The target was a HicB-like antitoxin from an archaeal toxin-antitoxin system, possibly a single domain of it: MGKPKHYLDIVIVKEKLSTGRPVFVAHCTSLGITSQGSTVEDATKNIKEAIDLYLEECPEKVEEVTSESPPTFSFVEV

The starting binder was a nanobody of 124 residues: QVQLQESGGGLVQAGESLRLSCAASGGTSSIKVMGWFRQAPGKEREFVASIFWEGGPTYAMDFVKGRFTISRDNSKNTLYLQMNSLKPEDTAVYYCAAGRRNFETRLARLYDYWGQGTQVTVSS

Backbone model:
Amino acid sequence: MGKPKHYLDIVIVKEKLSTGRPVFVAHCTSLGITSQGSTVEDATKNIKEAIDLYLEECPEKVEEVTSESPPTFSFVEV
Amino acid sequence: QVQLQESGGGLVQAGESLRLSCAASGGTSSIKVMGWFRQAPGKEREFVASIFWEGGPTYAMDFVKGRFTISRDNSKNTLYLQMNSLKPEDTAVYYCAAGRRNFETRLARLYDYWGQGTQVTVSS
């Protein structure tokens, strides 16, 4: 069995800047971290960097806030 | 070489308002996020609110919800904290912070630049 991997869920939503331009905002509620980017990929990269830095400073949080399996997310249209 | 200078602190009575300012100078084009932290005597520095410098959502902790508003004026490179309905529990040194990366966080050590702080004292 290899080393366990740790997963932390994020939520990315599309919002508008005060200028009216679209932006993607990524939230990591478990650590109180938010990032943004012009694309989903950029927002994900930015929040991944923030999470990595946070967990370096607070390594005890890894077991508190992560899971060993990635969560599944779904949407329903209403 | 970003420098942050807070002003607007002081002594007020409970229920009154103060507006804090934080002027940023030097290399300010590198700033992506700004925020306010506070530290009461004998307590750890705690996050108050933050804002993305280019726009986007703002965040504030529940303990200041509805009472404090963070804002910015990019033409003056100035961050503001409007503090209404002040309580004795809000007594602290308030610090301005800035980060070079495009994320907000409650963890103070991830901010790159800090001001010297301004004292806010709220008497009952």

The site combined target strands, including G32 to Q36, with a helical surface around A50, L53, Y54 and E57. The binder's CDR2 lay against the strands, while CDR3 reached both surfaces. Numbering is sequential along each chain and follows no antibody scheme.

Structures and outcomes alike were computed, with a model's score standing in for experiment. Each round was compared with the parent, the best design up to then.

## Round 1: positions 55 and 106

Replacing G with Y at position 55 and R with Q at position 106 left predicted affinity about level. Y55 kept the backbone hydrogen bond to target Q36 and added packing against target L17 and V23, while Q106 only grazed target G32, where arginine had packed. The extra surface brought no net benefit, and the parent stayed.

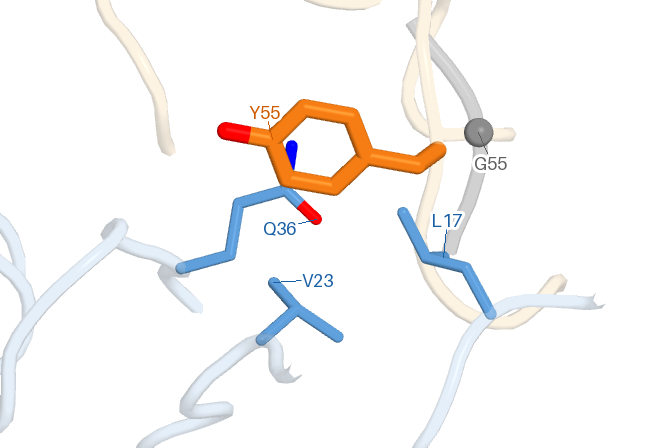
G to Y at position 55 beside target L17, V23 and Q36, with the old side chain gray, the new one orange and target residues blue. Only one of the repeated predictions is pictured each time, with dashes for its possible hydrogen bonds; the text counts only contacts that most of the models share.

## Round 2: positions 103 and 104

With F to V at position 103 and E to I at position 104, predicted affinity rose. V103 kept target S35 and A50 as neighbors and exchanged L53 for N46. I104 preserved the main-chain hydrogen bond with target T34. Both new residues were beta-branched, a shape that may have suited an extended segment pairing with a strand. The pair was carried forward.

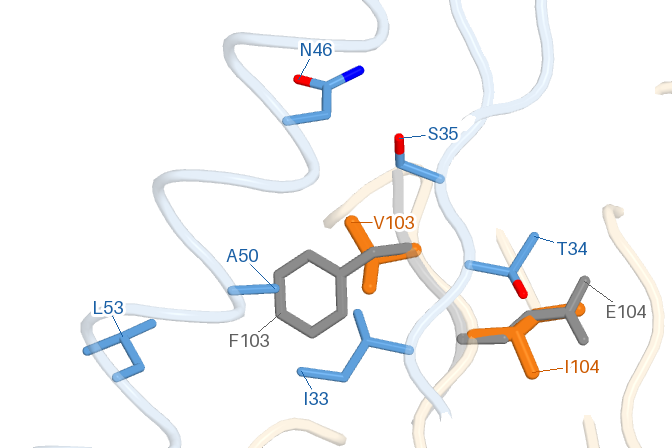
F to V at position 103 and E to I at position 104, near target T34, S35, N46, A50 and L53.

## Round 3: positions 54 and 106

The predicted effect of E to I at position 54 and R to L at position 106 was negative. Binder residue 54 traded packing on target L17 for a backbone hydrogen bond to target Q36, while binder G55 lost its own bond there. Leucine, like arginine, hardly reached target G32, so neither hydrophobic side chain found new packing.

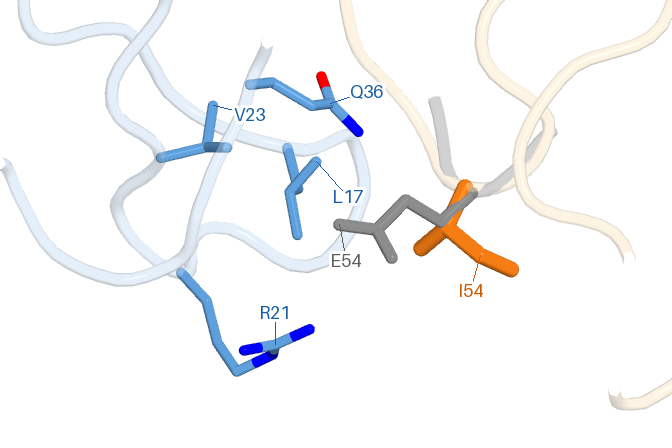
E to I at position 54, near target L17, V23 and Q36.

## Round 4: position 104

I to A at position 104 was predicted to weaken binding. The main-chain bond to target T34 survived, but binder Y59 lost contact with target H27. This lone replacement suggested that the side chain mattered, perhaps because isoleucine steadied the loop and its neighbors.

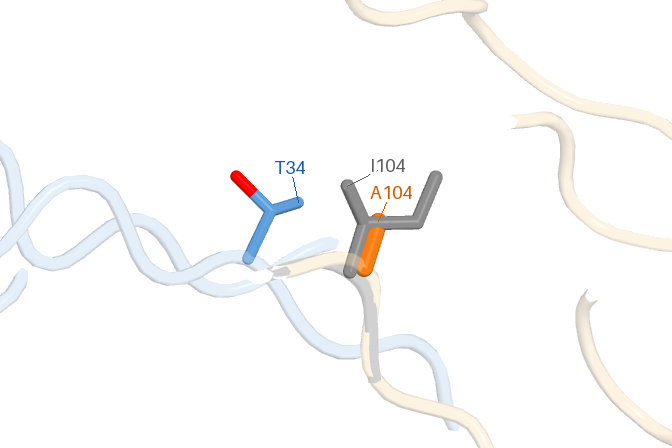
I to A at position 104, opposite target T34.

## Round 5: positions 104 and 106

The design with I to W at position 104 and R to S at position 106 was inferior by the score. W104 still paired with target T34, but S106 had no lasting contact, and binder G55 and N102 each lost a hydrogen bond to target Q36. The bulky ring may have disturbed the fit, though serine could equally have been responsible.

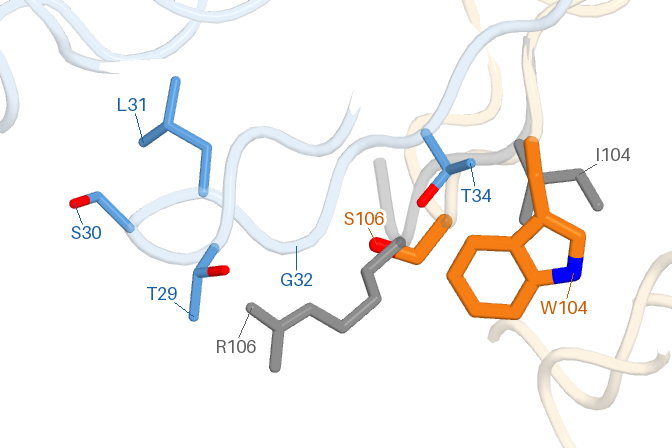
I to W at position 104 and R to S at position 106, near target L31, G32 and T34.

## Round 6: position 105

T to F at position 105 was predicted to strengthen binding. Threonine had only brushed target G32, I33 and Y54, whereas phenylalanine packed against I33 and A50. The ring probably filled a hydrophobic space between strand and helix, outweighing the loss of a salt bridge from binder R101 to target E49. This design became the parent.

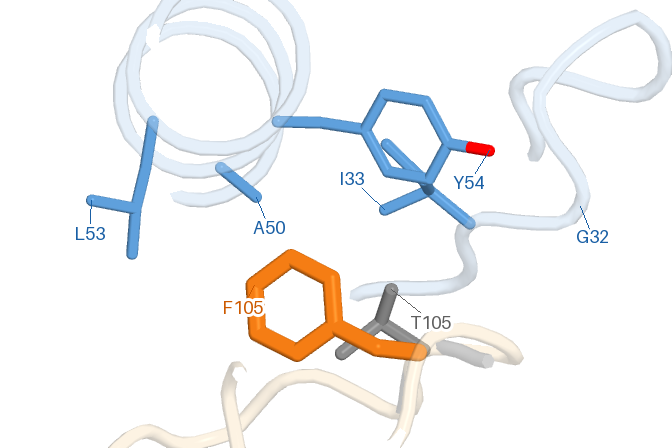
T to F at position 105, among target I33, A50, L53 and Y54.

## Round 7: positions 59 and 100

Predicted affinity fell with Y to F at position 59 and R to D at position 100. F59 packed on target H27 and T34, where tyrosine had made no stable contact in this parent, and neither residue at position 100 held the target. Binder E54 lost a hydrogen bond to target Q36, but the contacts offered no clear explanation.

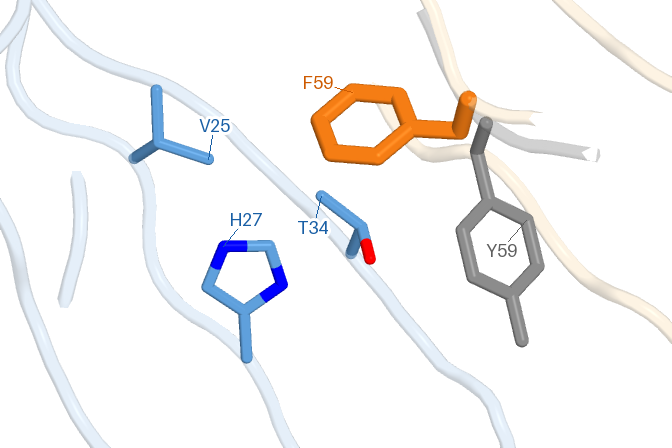
Y to F at position 59, near target V25, H27 and T34.

## Round 8: positions 57 and 107

P to G at position 57 together with L to H at position 107 had a strongly negative predicted effect. H107 kept the packing on target Y54 and added hydrogen bonds to it and to the backbone of target L31. Glycine, however, gave up proline's packing on target E15 and V25, and several bonds to target Q36 disappeared. A more flexible CDR2 was one plausible cause.

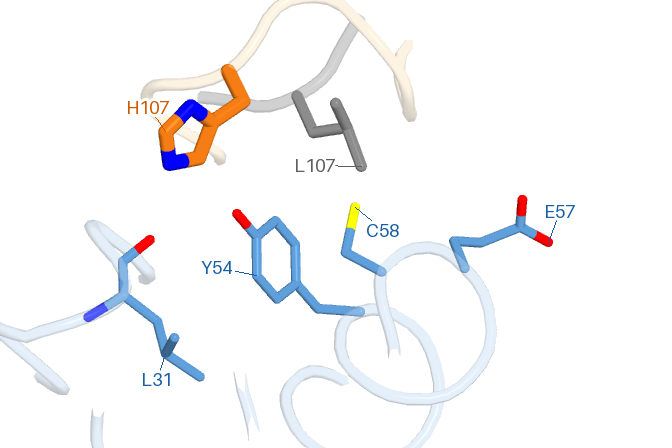
L to H at position 107, near target L31, Y54 and E57.

## Round 9: positions 106 and 107

R to Q at position 106 with L to D at position 107 proved superior by the score. Q106 added a main-chain hydrogen bond with target G32, and D107 hydrogen-bonded to target Y54 while still packing against it. Binder R109 gained a salt bridge to target E60, although some bonds to target Q36 were lost. The pair may have anchored CDR3 better across strand and helix, and both replacements entered the parent.

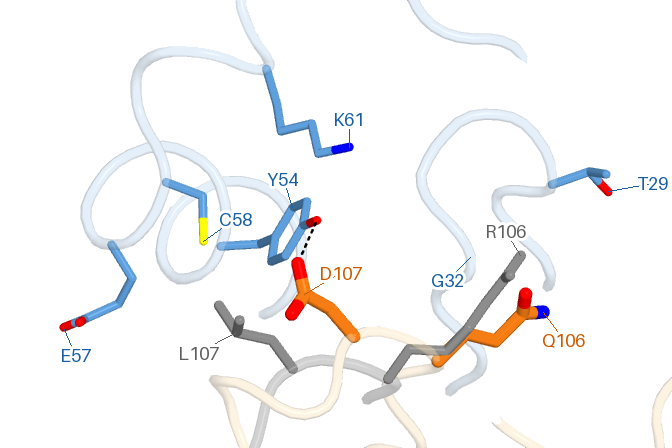
L to D at position 107 and R to Q at position 106, near target G32, Y54 and K61.

## Round 10: positions 54 and 57

E to D at position 54 and P to I at position 57 were about neutral by the score. Neither acid held the target. I57 kept the packing on target V25, exchanged V23 for E15 and made a backbone hydrogen bond to target Q36. Another nonpolar side chain apparently could serve here, but the parent was retained.

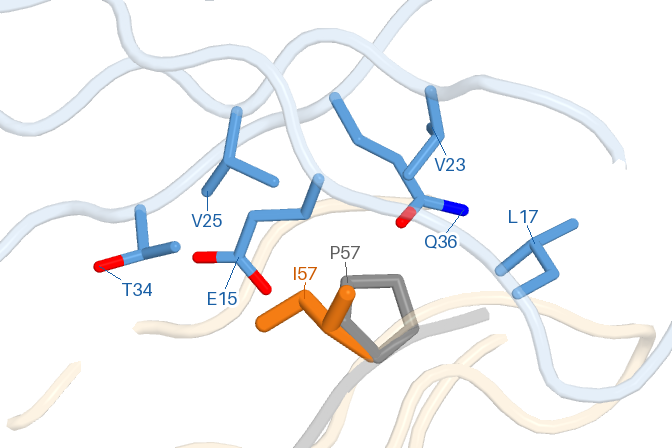
P to I at position 57, near target E15, V23, V25 and Q36.

## Round 11: positions 59 and 107

Y to K at position 59 and D to S at position 107 lowered predicted affinity. Lysine only skimmed target H27, against which tyrosine had packed. Serine still touched target Y54 but lacked aspartate's hydrogen bond. Either loss could have accounted for the decline.

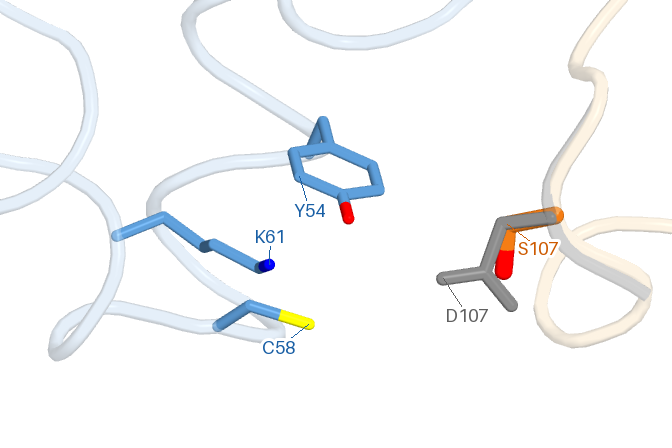
D to S at position 107, near target Y54, C58 and K61.

## Round 12: positions 55 and 109

G to R at position 55 and R to S at position 109 were predicted to weaken binding. R55 gained packing on target L17, but S109 gave up both the contact with target C58 and the salt bridge to target E60. Those interactions seemed to be worth arginine's closeness to the like charge of target K61.

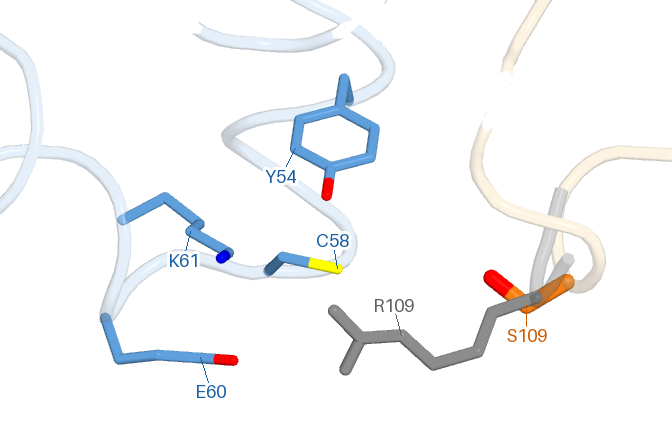
R to S at position 109, near target C58, E60 and K61.

## Round 13: position 52

For F to H at position 52, the predicted effect was negative. Phenylalanine had lain across target T34, S35 and Q36, while histidine reached only Q36. The smaller, more polar ring evidently covered this strand less well.

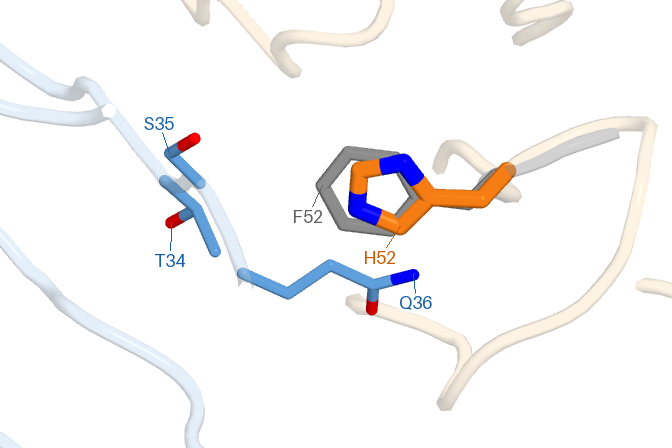
F to H at position 52, over target T34, S35 and Q36.

## Round 14: positions 105 and 110

Predicted affinity fell sharply with F to H at position 105 and L to Y at position 110. In the parent, F105 had packed on target I33 and Y54, and L110 on target Y54 and E57. The variant could not be placed reliably, so added polarity or crowding around target Y54 remained only possible explanations.

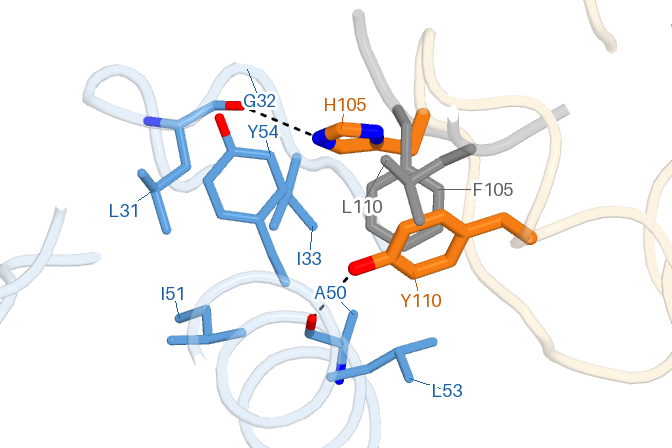
F to H at position 105 and L to Y at position 110, near target I33, A50, L53 and Y54.

## Round 15: positions 104 and 107

I to G at position 104 and D to N at position 107 gave a design far inferior by the score. Its binding arrangement was too uncertain for contacts to be assigned. Glycine may have loosened the segment paired with target T34, consistent with the alanine result, while asparagine removed the charge from the group bonded to target Y54.

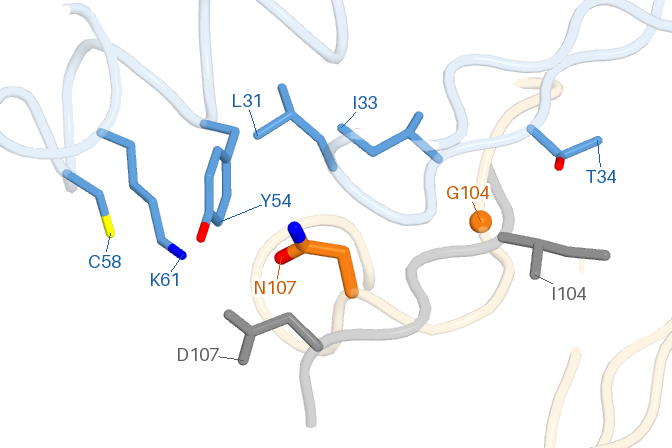
D to N at position 107 and I to G at position 104, near target T34, Y54 and K61.

## Round 16: positions 59 and 107

Y to F at position 59 with D to G at position 107 was predicted to weaken binding greatly. Binder residue 59 shifted its packing from target H27 to T34. G107 no longer held target Y54, and binder Q106 lost both its bond and its packing with target G32. Aspartate may therefore have supported its neighbor too, though its role was never isolated.

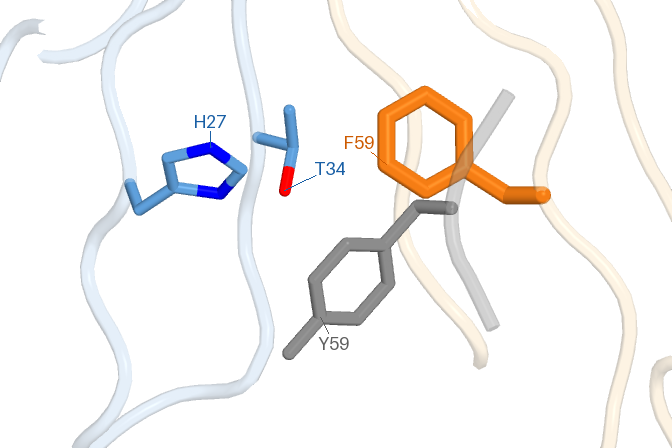
Y to F at position 59, near target H27 and T34.

## The final design

The best design came from round 9 and carried binder residues V103, I104, F105, Q106 and D107. It was far superior to the start by the score, with a confidently predicted interface.

Its sequence was: QVQLQESGGGLVQAGESLRLSCAASGGTSSIKVMGWFRQAPGKEREFVASIFWEGGPTYAMDFVKGRFTISRDNSKNTLYLQMNSLKPEDTAVYYCAAGRRNVIFQDARLYDYWGQGTQVTVSS

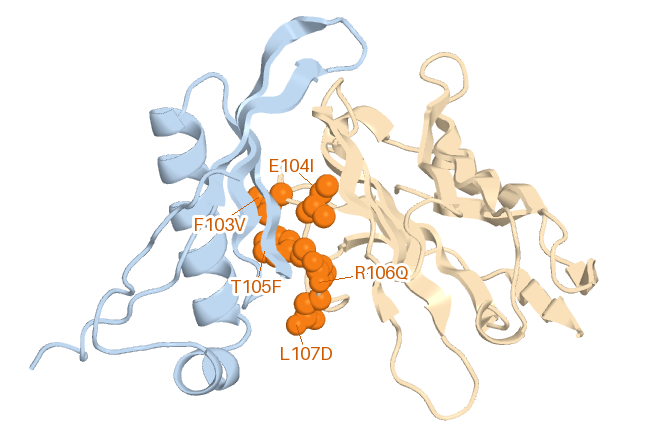
The final complex, with the target pale blue, the binder pale orange and side chains that differ from the start as orange spheres.

The predictions favored a CDR3 that paired with the target's strand and packed against its helix. Binder positions 104 and 106 supplied main-chain bonds to target T34 and G32, with isoleucine preferred over alanine at 104. Position 105 wanted a hydrophobic ring against target I33 and Y54, and valine at 103 sat against target A50. Along the helix, the favored binder residues were aspartate at 107 and leucine at 110 for target Y54, and arginine at 109 for target E60.

In CDR2, the predictions favored phenylalanine at 52 over target T34 to Q36, proline or isoleucine at 57 against target V25, and tyrosine at 59 beside target H27. They argued against histidine at 52 and, with less certainty because the replacements came in pairs, against glycine at 57, 104 or 107, histidine at 105 and serine at 109. Larger side chains at 55, reaching toward target L17, showed no predicted advantage in the pairs tried.